A helical minibinder against a DUF721 domain-containing protein

The starting design was a 94-residue minibinder that lay with its first two helices against a largely helical face of a DUF721 domain-containing protein from Chloroflexota.

Target sequence: MVRVRDAKPEELAPKPRKPRALSPRQLAIKRREATLDKVLNELGAGPASWIKKIELEDNEKLVTIRAAVARQIKASGSTVNLGVRNGAIYLSRGPIPGGRGGRRKKSA

Starting design: HHFSRSEREEIIDLTLDILEAAQYHVLDDKFIDALQDYAGNVVALMDNAESSSEARYRAFVALVDFLDANELDATSDADVAKYYREIRAAKAAQ

Structure prediction before any mutation:
């Protein structure tokens, strides 16, 4: 048997959300951001011809890491170029033939 | 369908943009896993000069159909919604 009662308007208000612990994916993203920040700083401080190679772990997908690196370069204002060769990501302030570096060229 | 170099680059950029935006906003781990697969296929085929236009188009349509099925218009994340709309516009222009 259902029960019926009067309700207060406050009962319809959204409840405040409690902070949640970071998921394993979110933790991995934060660790990756820290690593990439260090790499970009090293490339900025070192010789312009310096080349860094990012090798993927078995549980990492190339497209995901490529997207994360491109975003970090853009967010930091870095002039580092990004290239993909043989399933690996290369970073350098120098040119990478066939690479996708710098600002995106896009007409809107 | 035939994709110019400029169109392939645009589609790659949009694909990377939505994948990255989705990762910062935990929509669903299963969704992210599937998105990585669809996005990886699109990017690989658009980057590969030897891919046929038919294979590229099928991969791109599959990605857009996947996104359509996941109600991204209703997402509360502005970046995900924006990149979803941009990808749909790019498909419509094909």
């Amino acid at each position: 048997m259902v029960r019926v009662r009067d309700a207060k308007p406050e009962e319809l208000a959204p409840k405040p959300r409690k902070p949640r612990a970071l998921s394993p994916r979110q933790l991995a993203i934060k660790r990756r951001e820290a690593t990439l920040d260090k790499v970009l700083n090293e490339l900025g401080a070192g010789p312009a011809s310096w080349i860094k190679k990012i090798e993927l772990e078995d549980n990492e997908k190339l497209v995901t890491i490529r997207a994360a690196v491109a975003r970090q370069i853009k967010a930091s204002g870095s002039t580092v170029n990004l290239g993909v060769r043989n399933g690996a990501i290369y970073l350098s302030r120098g040119p990478i033939p066939g690479g996708r570096g710098g600002r995106r060229k896009k007409s809107a | 369908h035939h994709f110019s170099r400029s169109e392939r680059e645009e589609i790659i950029d949009l694909t990377l943009d939505i994948l990255e935006a989705a990762q910062y906003h935990v929509l669903d781990d299963k969704f992210i896993d599937a998105l990585q697969d669809y996005a990886g296929n699109v990017v690989a085929l658009m980057d590969n000069a030897e891919s046929s236009s038919e294979a590229r188009y099928r991969a791109f349509v599959a990605l857009v159909d996947f996104l359509d099925a996941n109600e991204l218009d209703a997402t509360s994340d502005a970046d995900v919604a924006k990149y979803y709309r941009e990808i749909r516009a790019a498909k419509a222009a094909q």

Nothing here was measured at the bench: the structures were predicted, and each change in binding was judged from the computed interface.

Along helix 1 of the binder, L16 rested against target R66 and A67, L19 against target V63, and E20 against target A67, A68 and R71. Binder Y24 lay among target I29, E33 and R71, hydrogen bonding to E33. Near the start of the helix, binder E9 touched target R100, and binder D13 formed salt bridges with target R100 and R104. On helix 2, binder D29, D37 and D47 paired with target R25, K61 and R66, respectively. Binder I32 leaned on target R25, binder V43 met target V63, and binder Q36 lay against target K61 while hydrogen bonding to target T64. Each variant was made from the template, meaning the best design up to that point.

The variant D17W/D37W ranked far worse than the starting design. Binder D17, in helix 1, had made no consistent contact, whereas binder D37 had paired with target K61. Tryptophan cannot keep that salt bridge, and exchanging acids for bulky rings probably suited this basic surface poorly. The variant could not be placed reliably on the target, so what the rings touched was unknown.

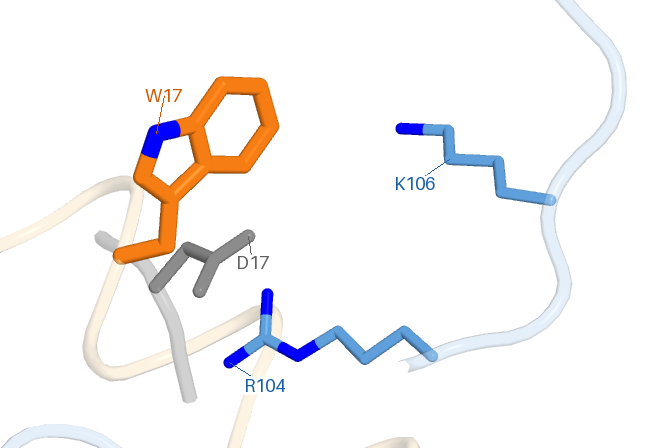
D17W laid onto the template's pose near target R104 and K106, with the old side chain in gray, the new one in orange and target residues in blue. These views use one predicted model apiece and draw its polar contacts as dashes; the discussion ignores those that don't recur across predictions.

With D28Y/D29Y, computed binding went down sharply. Binder D28, in the loop before helix 2, had only grazed target R25, while binder D29 had formed a salt bridge with it. Tyrosine can stack against arginine, but no dependable arrangement emerged for this variant. The loss of negative charge beside target R25 was a plausible cause, though neither replacement was tried alone.

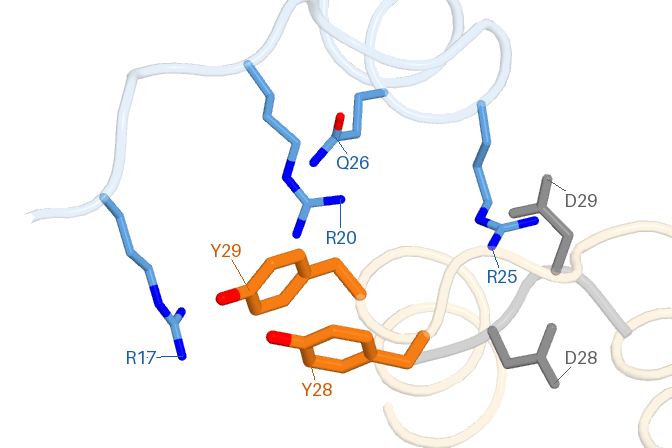
D28Y/D29Y superimposed on the template's pose, with target R17, R20, R25 and Q26.

I32D/V43D made a much poorer predicted binder. These helix 2 residues had offered nonpolar surface to target R25 and V63, respectively, and without them the binding mode became uncertain. An aspartate might in principle pair with the arginine, but one pressed against valine would shed water and find no compensating charge. That penalty may have contributed, although the pair did not show which replacement cost more.

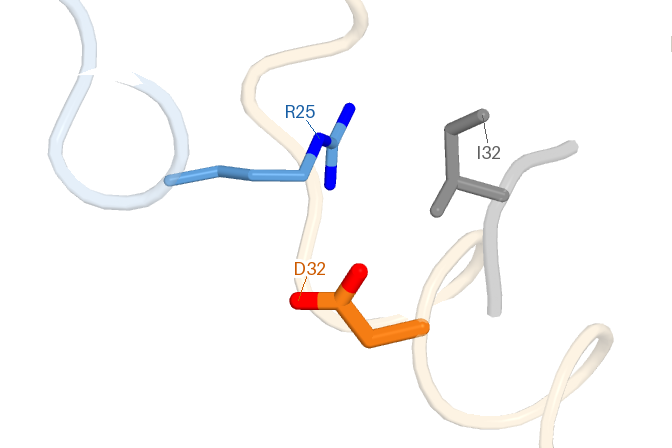
I32D beside target R25, drawn on the template's pose.

The replacements E10W/L16Y came out far behind in the prediction. Binder E10, in helix 1, had no regular partner, while binder L16 had fitted against target R66 and A67. The longer, rigid tyrosine may have been hard to accommodate so near the target helix. With the variant's position unresolved, that remained an inference, and an effect of the tryptophan could not be excluded.

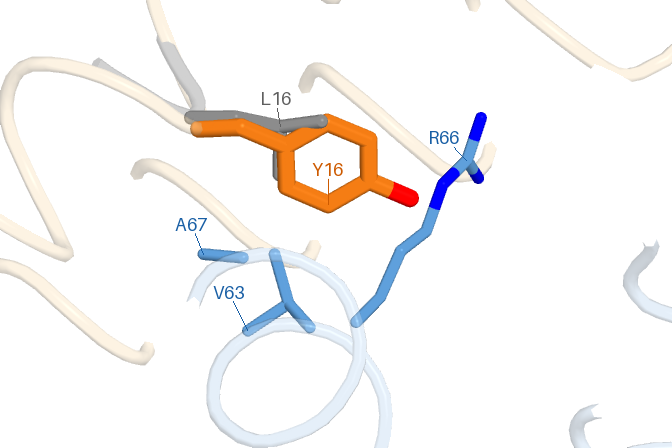
L16Y laid onto the template's pose among target V63, R66 and A67.

I32G, made alone, ranked worse than the template. Glycine removed the side chain that had supported target R25, and the complex no longer had a well-defined geometry. Because glycine also makes a helix more flexible, the cost could have come from lost packing, from a less stable start to binder helix 2, or from both.

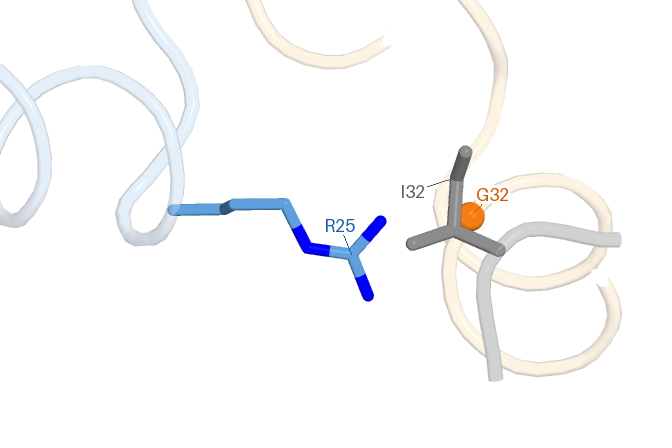
I32G and target R25.

Computed binding fell steeply with I12T/L19K. In helix 1, I12 had brushed target R66 and R100, and L19 had covered target V63. Both replacements made this face more polar, and lysine brought a positive charge toward a nonpolar spot flanked by target K61 and R66. Such a mismatch would explain the result, but the variant's modelled placement was too doubtful to confirm it.

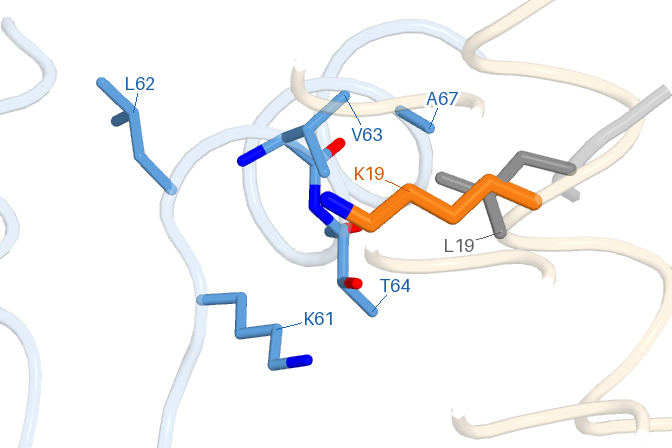
L19K on the template's pose, with target K61, L62, V63, T64 and A67.

D13I/D47E was a far poorer predicted binder as well. Binder D13 had been paired with target R100 and R104, and binder D47 with target R66. Isoleucine gave up the charge at position 13, while glutamate kept it at position 47 on a longer side chain. The former was chemically the harsher change, but no trustworthy complex was obtained and their effects were not separated.

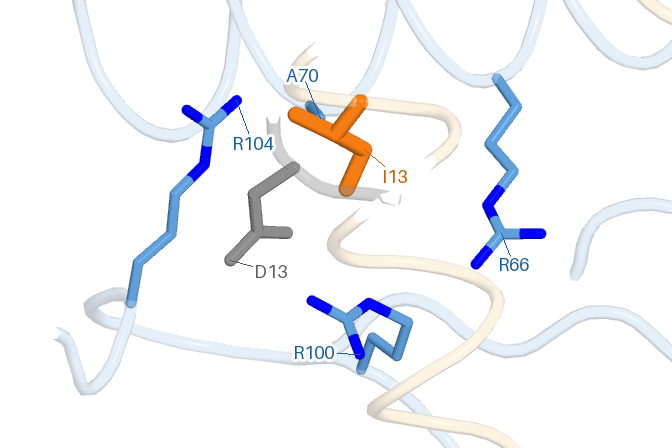
D13I overlaid on the template's pose near target R66, A70, R100 and R104.

For Q23H/A39W, the ranking was much worse. Binder Q23, late in helix 1, had made only glancing contact with target R25, I29, R32 and T64, and binder A39, in helix 2, had just reached target V63. A small residue with little contact may still occupy a place where a large one cannot fit, so tryptophan could have held the helices apart. The prediction left the docking unsettled and the histidine's part unknown.

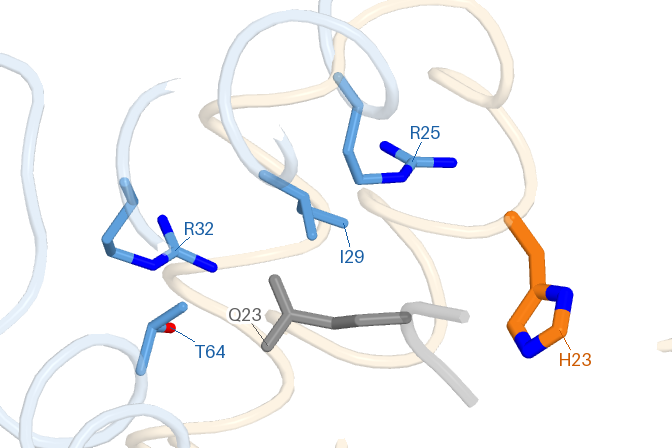
Q23H laid onto the template's pose among target R25, I29, R32 and T64.

The pair L19F/I32V sent computed binding far down. Binder L19 had lain against target V63 and binder I32 against target R25, and the variant had no clear seat on the target. Both positions stayed hydrophobic, one growing into a ring and the other losing a carbon, which suggested that size and shape mattered for at least one of them.

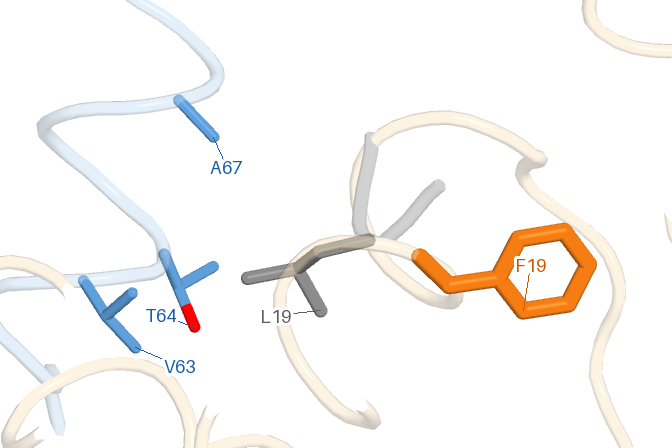
L19F drawn on the template's pose with target V63, T64 and A67.

E20Y/A21D came out far ahead in the prediction and replaced the starting design as the template. Binder Y20 kept the glutamate's contacts with target A67, A68 and R71 and added a hydrogen bond to target E33. Its ring probably suited the alanine surface better than a carboxylate had, while its hydroxyl could donate to the acid beyond. Binder D21 lightly touched target R71, where alanine had made no lasting contact. Elsewhere, binder D17 gained a salt bridge to target R71, and binder I32 lost its packing against target R25. The improvement belonged to the two replacements jointly.

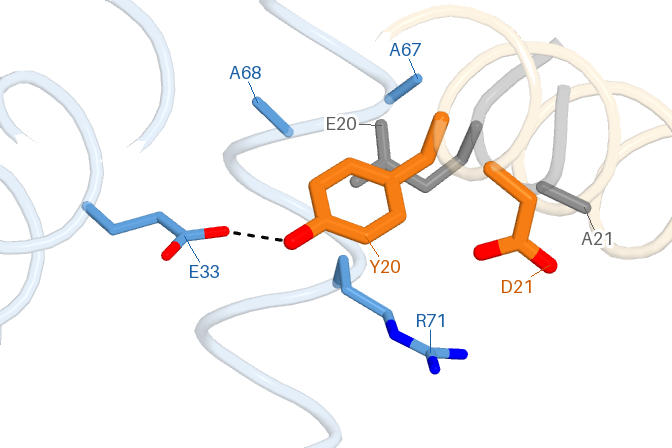
E20Y/A21D with target E33, A67, A68 and R71.

On this template, Q23L ranked far worse. Binder Q23 had by now formed a backbone hydrogen bond with target R25 and settled against target T64, whereas the leucine variant could not be positioned with any certainty. Leucine is similar in size but branched and nonpolar, so either shape or polarity might have disturbed that arrangement. The contacts alone did not account for so large a drop.

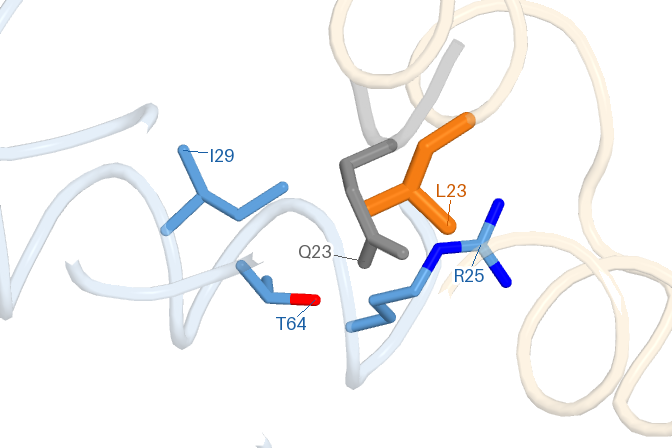
Q23L superimposed on the template's pose, with target R25, I29 and T64.

L16I/D79E lowered computed binding greatly. Binder I16 touched target R66 and A67 just as leucine had, and binder position 79, in helix 4, had no stable contact before or after. The contacts therefore offered no explanation. Isoleucine branches next to the backbone and favors helices less than leucine does, which might have altered the fit of helix 1.

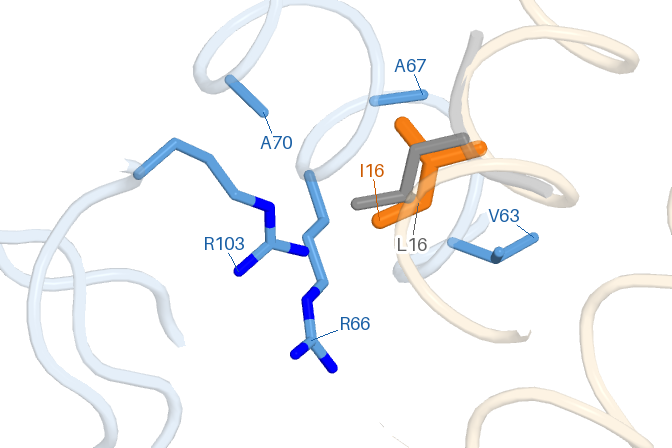
L16I near target V63, R66, A67, A70 and R103.

L16I/G40V also finished far behind the template in the prediction. Here the bound arrangement itself was in doubt, including the contact of binder position 16 with target R66 and A67. Binder G40, in helix 2, had skimmed target V63, and valine may have crowded that close approach. The recurrence of isoleucine cast suspicion on it, but it was never tested alone.

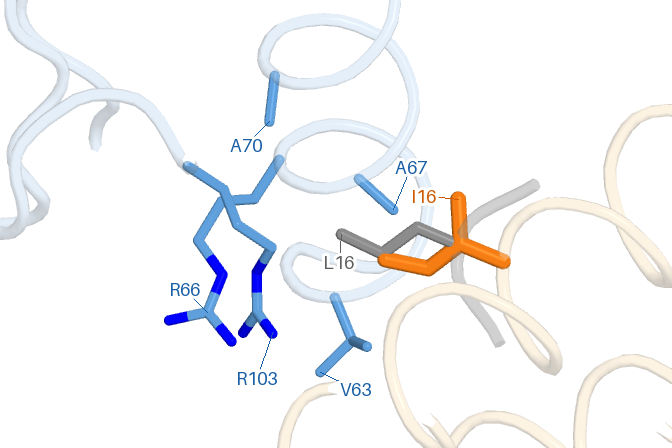
L16I in the L16I/G40V variant, with target V63, R66, A67, A70 and R103.

The variant L16E/V26G was a better predicted binder and became the template. Binder E16 still lay against target R66 and A67 and added salt bridges to target R66 and R104, its methylene groups apparently standing in for leucine. In the binder's loop, V26 had made a backbone hydrogen bond with target R25, whereas G26 only grazed target Q26. The whole binder shifted: its Q23 traded a backbone hydrogen bond for packing against target R25, its I32 returned to that arginine, and its D33 formed a salt bridge there. Binder Y24 lost contact with target K30, and binder Q36 with target K61. The new charge, the more flexible loop or both could have been responsible.

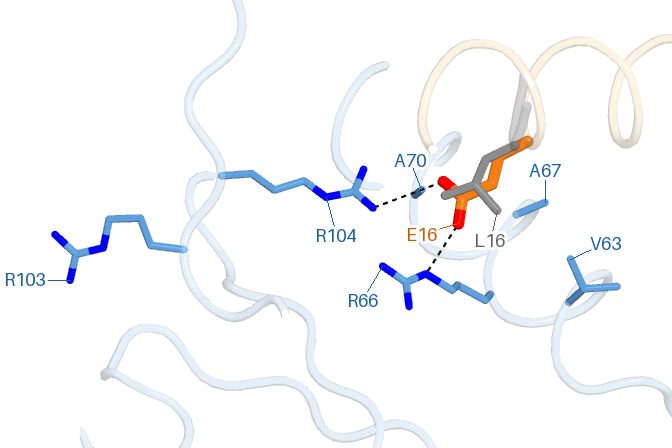
L16E among target V63, R66, A67, A70, R103 and R104.

With Q36E, computed binding went up, and the replacement was carried forward. The glutamate, in helix 2, kept the glutamine's hydrogen bond to target T64, formed a salt bridge with target R25 and lay against target K61. Binder D13 and E16 also gained salt bridges to target R100, as did binder D37 to target K61. Since the two side chains have almost the same shape, the likely advantage was a negative charge set between basic target residues.

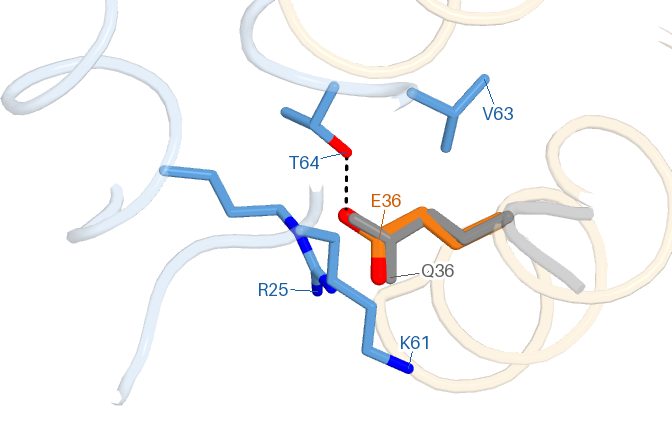
Q36E with target R25, K61, V63 and T64.

E16L/Y24K ranked about level with the template, which was retained. Leucine at binder position 16 kept the packing against target R66 and A67 but gave up the salt bridges to target R66 and R100. Binder K24 preserved a backbone hydrogen bond with target Q26 and exchanged the tyrosine's contact with target I29 for a salt bridge to target E33. Binder Y20 gained packing against target A67, while binder D47 lost its packing against target R66. Gains and losses may have cancelled, or neither replacement may have mattered much.

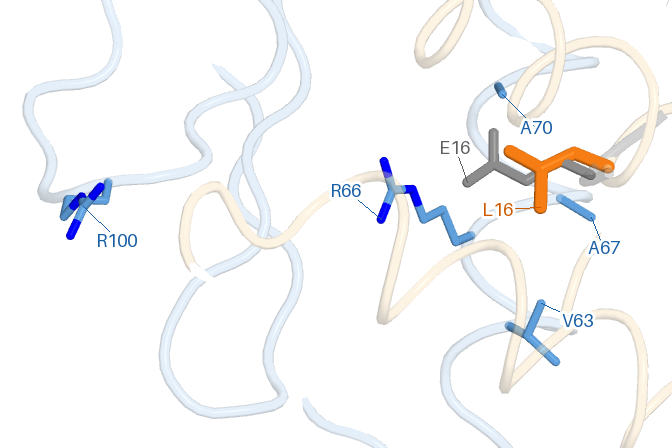
E16L beside target V63, R66, A67, A70 and R100.

I12V/E16P proved a much poorer predicted binder. In the template, binder I12 had rested on target R100, and binder E16 had engaged target R66, A67 and R100. Valine shortened the first side chain, while proline removed both the charge of the second and a backbone hydrogen bond donor in the middle of helix 1. Distortion of the helix was a reasonable inference, though there was no reliable complex to inspect.

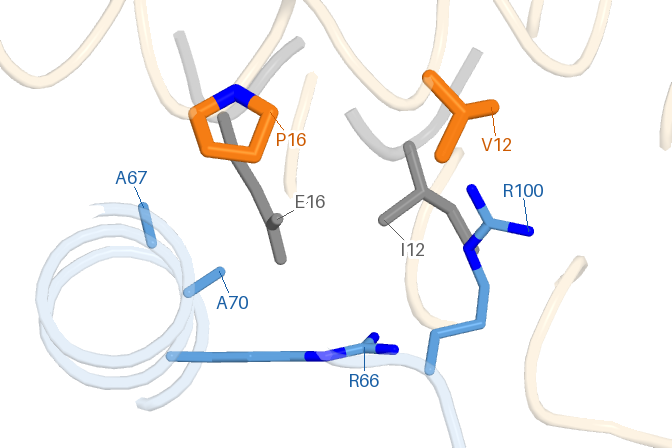
I12V/E16P with target R66, A67, A70 and R100.

Q23I/Y24L left computed binding essentially unchanged, and the template stayed. Binder I23 kept the contact with target R25 and also reached target I29. Binder L24 did what tyrosine had done, lying against target I29 and keeping the backbone hydrogen bond with target Q26. Binder L19 and Y20 gained contacts with target T64 and A67, respectively, while binder E16 lost its salt bridge to target R100. Position 23 thus did not strictly need a polar side chain, and the contrast with Q23L might have reflected side-chain shape, the accompanying replacement or the binder's shifted position.

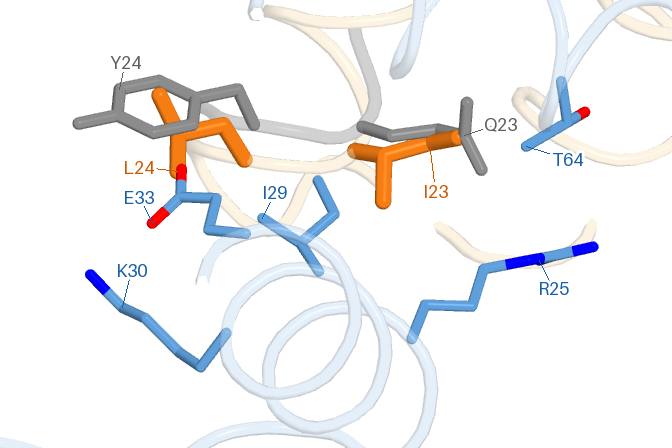
Q23I/Y24L among target R25, I29, K30, E33 and T64.

The best design overall combined L16E/E20Y/A21D/V26G/Q36E. It ranked far better than the starting design, and its interface was predicted with confidence.

Final design: HHFSRSEREEIIDLTEDILYDAQYHGLDDKFIDALEDYAGNVVALMDNAESSSEARYRAFVALVDFLDANELDATSDADVAKYYREIRAAKAAQ

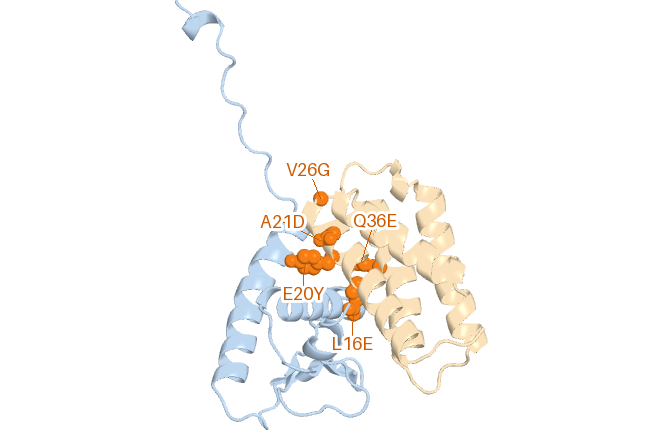
The whole final complex, with the target in pale blue, the binder in pale orange and the side chains that differ from the starting design as orange spheres.

Against this target, the predictions favored a pair of helices with acidic side chains around a small, closely fitted nonpolar center. On helix 1, binder D13 and E16 shared target R100 and also reached target K105 and R66, respectively, while binder D17 and D21 met target R71. On helix 2, binder D29, D33 and E36 gathered around target R25, binder D37 paired with target K61, and binder D47 with target R66. Glutamate at 36 had the most direct support, having raised computed binding on its own. Tyrosine at 20, introduced together with aspartate at 21, was favored where it could lie over target I29, A68 and R71 and hydrogen bond to target E33.

The preferred nonpolar contacts were binder L19 and V43 against target V63, and binder I32 against target R25. Binder position 16 accommodated glutamate or leucine, both helix-forming and unbranched next to the backbone, and position 24 accepted lysine or leucine in the combinations tried. The changes to avoid in the predictions, mostly judged from paired replacements, were removing acids that faced basic target residues, putting charge against target V63, adding bulk at binder positions 19, 39 or 40, shortening binder I32, and placing tyrosine, isoleucine or proline at 16 or leucine alone at 23.